The target is a bacterial DUF4258 domain-containing protein.

Target sequence: MIYVWELEDALRDCEIIENYPDDPRGASCLVLGFCGPKPIHAVCAIKADPEELLLITVYDPSERPDKWTENYRKRR

Starting antibody Fv, numbered sequentially along each chain: VH: EVQLVQSGAEVKKPGESLRISCKGSGYSFTYDYIEWVRQMPGKGLEWMGDIYLRNSGTTYSPSFQGHVTISADKSISTAYLQWSSLKASDTAMYYCARLSVMTGRKFDYWGQGTLVTVSS VL: DIVMTQTPLSLPVTPGEPASISCKSSQSLYDEVVDDNLVTWYLQKPGQSPQLLIYWASKRASGVPDRFSGSGSGTDFTLKISRVEAEDVGVYYCQNALITPLTFGQGTKLEIK

All structures and outcomes here are computed, and none has been checked by experiment.

## Variant 1

Heavy-chain Y52->F with light-chain V34->L leaves predicted binding essentially unchanged. F52 only grazes target L54, which the tyrosine packs against. L34 keeps valine's packing on target T57 and Y59 and its backbone hydrogen bond to R64.

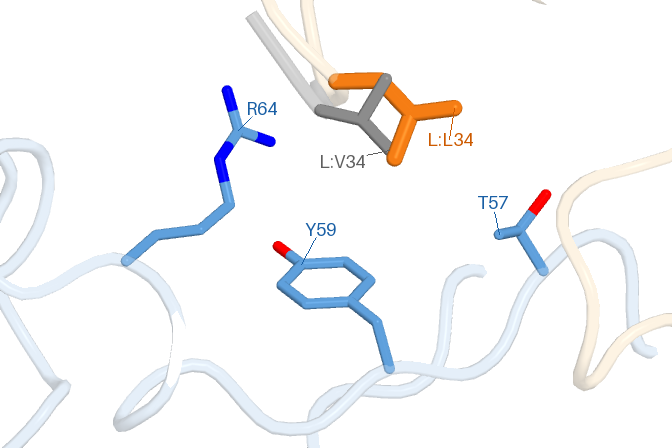
Light-chain V34->L beside target T57, Y59 and R64, with the old side chain gray, the new one orange and the target blue. These views use one predicted model apiece and draw its polar contacts as dashes; the description keeps to bonds found in a majority of the models.

## Variant 2

Heavy-chain V101->Y with light-chain I99->D ranks far worse, and no reliable complex emerges. In CDR-H3, V101 normally packs on target strand residues L55 and I56 and bonds backbone to backbone with V58. In CDR-L3, I99 rests on target P24 and R25. Either a bulky ring at the strand or a charge replacing nonpolar packing could be responsible.

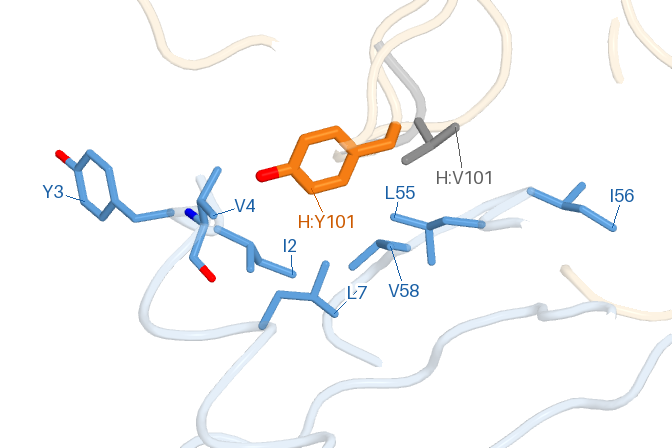
Heavy-chain V101->Y near target L55, I56 and V58.

## Variant 3

Computed binding holds about level with heavy-chain V101->L and light-chain V34->M. L101 preserves the packing and backbone bond, so this position appears to accept a slightly larger aliphatic side chain. M34 retains target Y59 and R64 but loses T57.

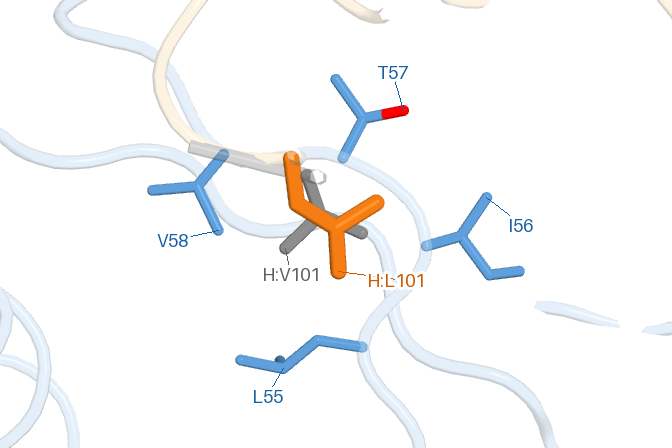
Heavy-chain V101->L beside target L55 through V58.

## Variant 4

Heavy-chain M102->L with light-chain V33->I ranks better and becomes the best design so far. L102 keeps target V4, L7 and V58 while giving up I2. I33, in CDR-L1, meets the same target Y20, L30 and V43 as valine, and light-chain W56 gains packing on target T57. Both side chains may fit their hydrophobic patches more snugly, though the contacts do not settle this.

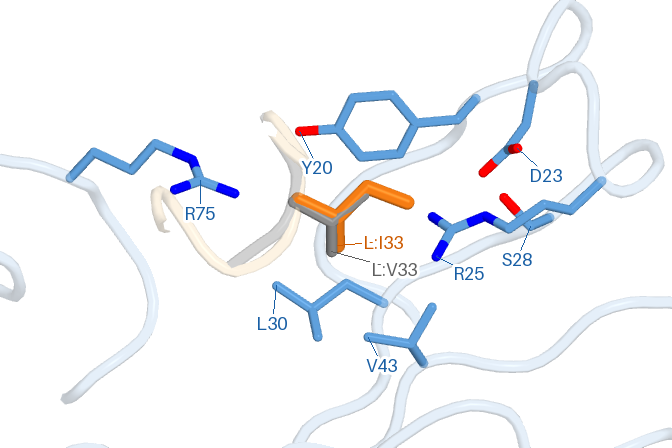
Light-chain V33->I among target Y20, L30 and V43.

## Variant 5

Combining heavy-chain S28->D with light-chain E32->I and D35->N is predicted to diminish binding. D28 gains packing on target V4, and I32 keeps glutamate's contacts. Neutral N35 still touches target K67 but loses the salt bridge to it and a backbone bond to R64. Removing two negative charges near this basic surface is a plausible cost.

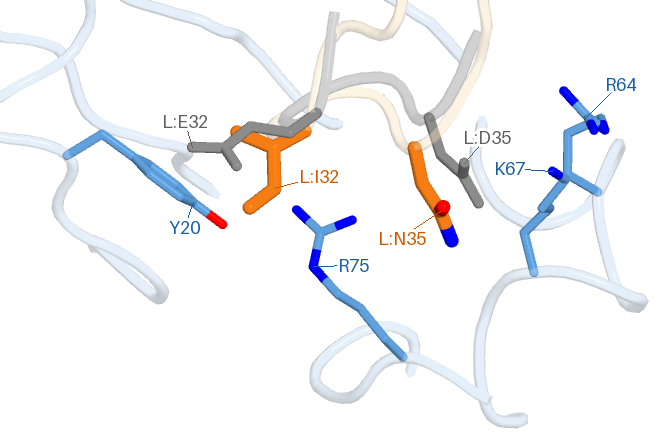
Light-chain D35->N and E32->I near target Y20, R64, K67 and R75.

## Variant 6

With heavy-chain Y31->F, N55->D and L102->Y, computed binding goes down. F31, in CDR-H1, still packs on the target helix but lacks the hydroxyl that bonds to E8. D55 trades contact with target E52 for a salt bridge to K47. Y102 reaches target I2 but loses V4 and V58. These losses may together outweigh the new charge pair.

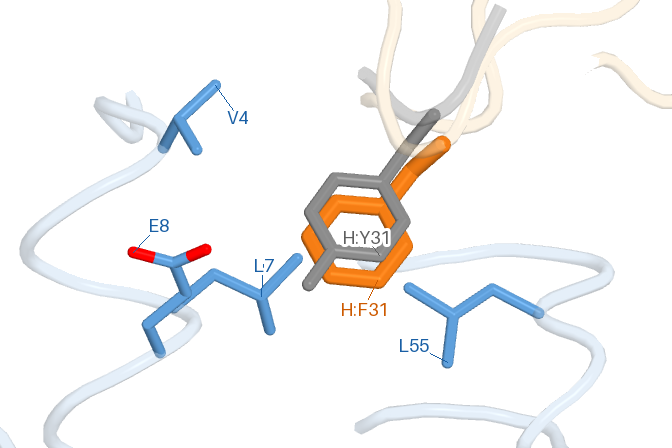
Heavy-chain Y31->F against target V4, L7, E8 and L55.

## Variant 7

Heavy-chain G57->S with light-chain E32->P and I33->V ranks about the same as the best design so far. S57 merely brushes target L54. P32 loses target Y20 and V33 loses L30, but both keep backbone bonds to R75. Gains elsewhere, including a hydrogen bond from heavy-chain Y52 to the target L55 backbone, may compensate.

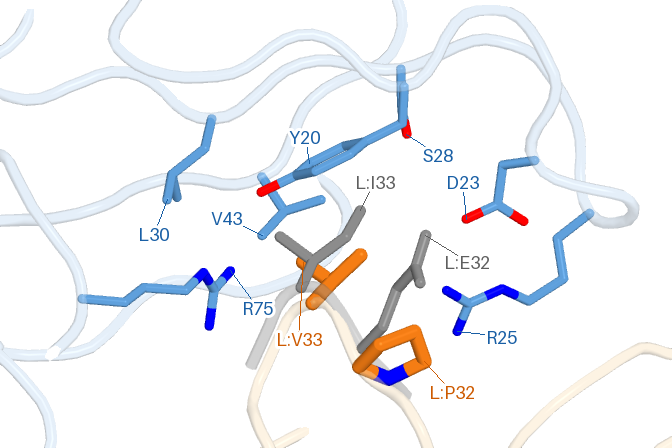
Light-chain I33->V and E32->P near target Y20, L30, V43 and R75.

## Variant 8

Predicted binding is reduced by heavy-chain Y52->F and R105->F with light-chain I33->V. F52 loses target L54, and V33 again loses L30. F105 keeps arginine's packing on target I56 and T57 and removes a positive charge near R25. Because the other two substitutions appeared in neutral variants, R105->F is the likelier culprit, although its own contacts do not show why.

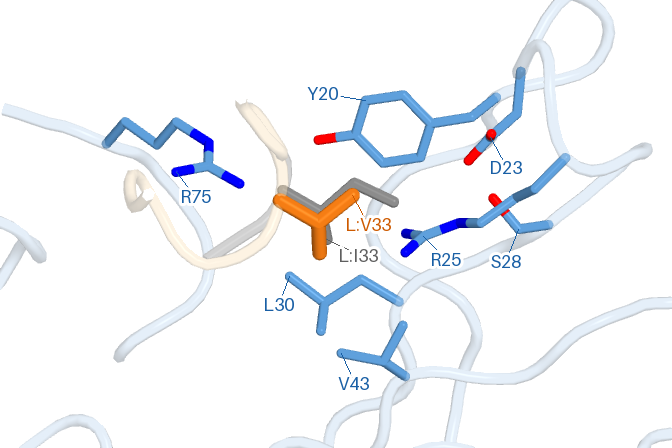
Light-chain I33->V near target Y20, L30 and V43.

## Variant 9

Heavy-chain Y27->R with light-chain D35->W ranks worse. Position 27 hardly meets the target in either form. W35 packs on target K67 and R75 but gives up the K67 salt bridge and the R64 backbone bond. As in variant 5, this suggests that position 35 benefits from a negative charge.

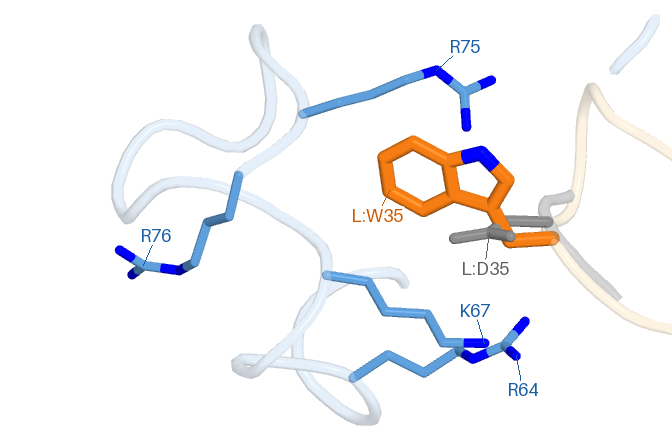
Light-chain D35->W near target R64, K67 and R75.

## Variant 10

Light-chain L98->I and I99->P are predicted to diminish binding. I98 loses leucine's faint contact with target R25, while P99 keeps R25 but leaves P24. CDR-L3 thus covers less of this target loop, which may explain the drop.

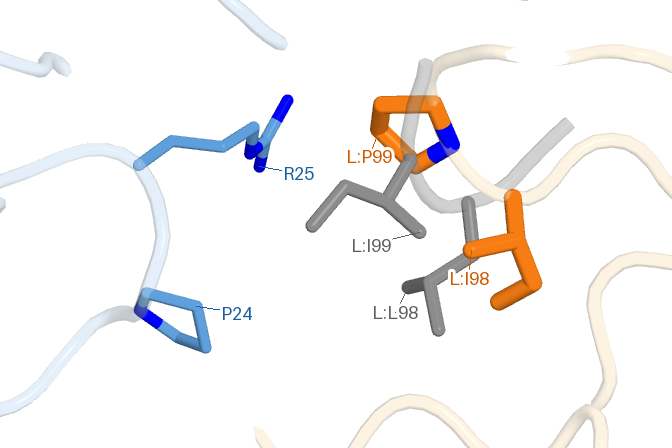
Light-chain I99->P and L98->I beside target P24 and R25.

## Variant 11

Heavy-chain G57->S and T103->D with light-chain L98->Y improve predicted binding, and all three are carried forward. S57, in CDR-H2, now hydrogen-bonds to target E52, while heavy-chain N55 switches from E52 to the target L53 backbone. Heavy-chain T58 and T59 gain bonds to target K47. D103 adds packing on target M1, and Y98 lies against R25. Serine made no such bond in variant 7, so its contribution probably depends on context.

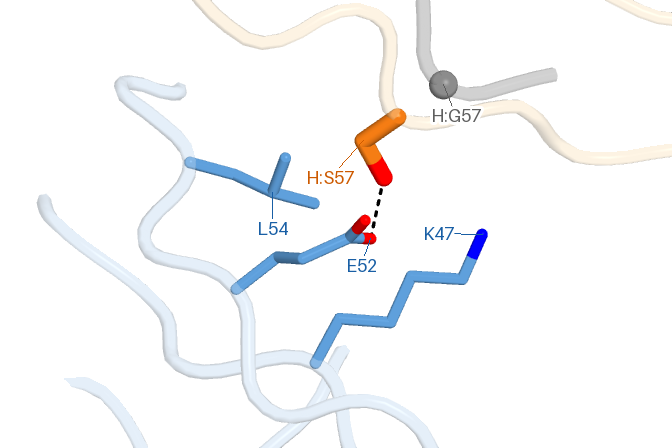
Heavy-chain G57->S near target K47, E52 and L54.

## Variant 12

Computed binding falls sharply with heavy-chain R105->S and light-chain I33->V, leaving no dependable model of the complex. R105 had packed on target I56 and T57 and bonded to the I56 backbone, which short serine is unlikely to reach. Valine at 33 was tolerated earlier, so losing arginine is the more probable cause.

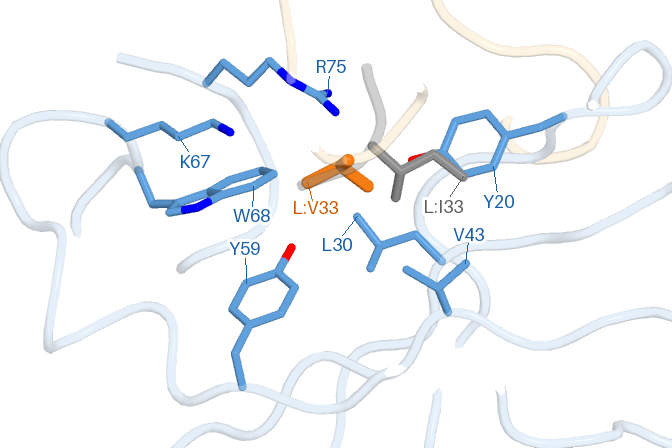
Light-chain I33->V near target Y20, L30, V43 and R75.

## Variant 13

Heavy-chain S28->D with light-chain D36->E and L38->I is predicted to boost binding, giving a new best design so far. E36 forms a salt bridge with target R64 that aspartate was no longer making, plausibly through its extra reach. D28 packs on target V4, and I38 loses a marginal contact with R25. Their separate contributions remain unknown.

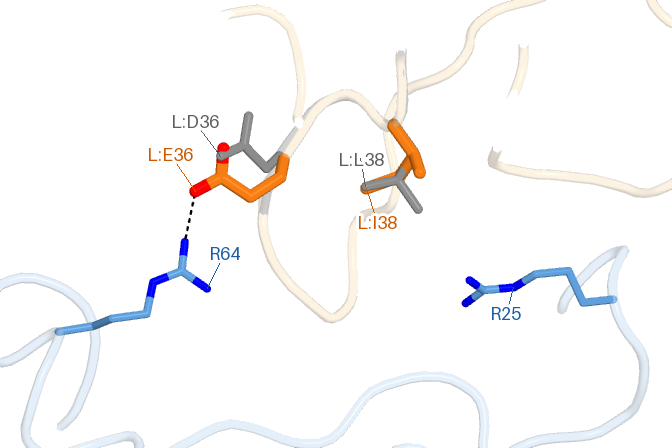
Light-chain D36->E and L38->I near target R25 and R64.

## Variant 14

Light-chain E32->P, V34->P and I99->V together rank worse. P32 trades packing on target Y20 for a backbone bond to R75, and V99 keeps P24. P34 retains target Y59 but loses T57 and the R64 backbone bond, perhaps because proline reshapes the loop.

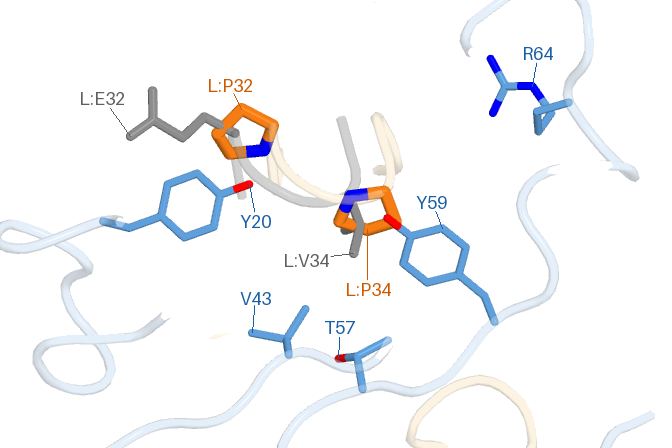
Light-chain V34->P and E32->P near target Y20, T57, Y59 and R64.

## Variant 15

With heavy-chain K106->Y and light-chain V34->P and I99->V, predicted binding is reduced. Neither residue at 106 engages the target, and V99 adds target R25 to its P24 contact. P34 loses target T57, Y59 and the R64 bond. Proline again looks unsuitable, although it is never tried without I99->V.

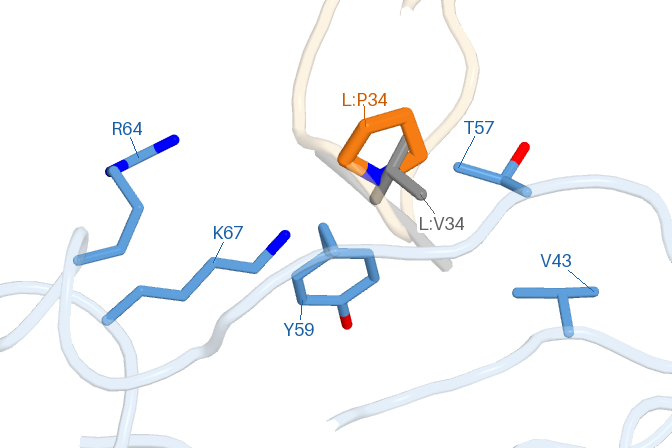
Light-chain V34->P near target T57, Y59, R64 and K67.

## What the predictions favor

The best design overall is variant 13, which ranks far better than the start. It carries heavy-chain S28->D, G57->S, M102->L and T103->D, and light-chain V33->I, D36->E, L38->I and L98->Y.

Final sequence: VH: EVQLVQSGAEVKKPGESLRISCKGSGYDFTYDYIEWVRQMPGKGLEWMGDIYLRNSSTTYSPSFQGHVTISADKSISTAYLQWSSLKASDTAMYYCARLSVLDGRKFDYWGQGTLVTVSS VL: DIVMTQTPLSLPVTPGEPASISCKSSQSLYDEIVDENIVTWYLQKPGQSPQLLIYWASKRASGVPDRFSGSGSGTDFTLKISRVEAEDVGVYYCQNAYITPLTFGQGTKLEIK

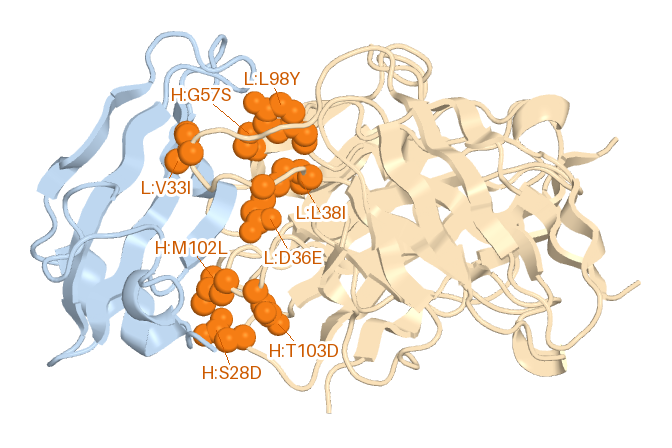
The final complex, with the target pale blue, the binder pale orange and side chains that differ from the start as orange spheres.

On the heavy chain, the predictions favor aliphatic residues at 101 and 102, covering the target's L55 to V58 strand and neighboring helix. They also favor tyrosine at 31 for target E8, arginine at 105 for the I56 backbone, and small polar residues at 57 to 59 for K47 and E52.

On the light chain, they favor aliphatic residues at 33 and 34 against target Y20, L30, V43 and Y59. Acidic residues at 31, 35 and 36 pair with target R25, K67 and R64, while Y98 and I99 cover R25 and P24.

Judging from combined substitutions, the changes to avoid are tyrosine at heavy-chain 101 or 102, replacing heavy-chain R105, neutralizing light-chain D35, proline at light-chain 34, and proline or aspartate at light-chain 99.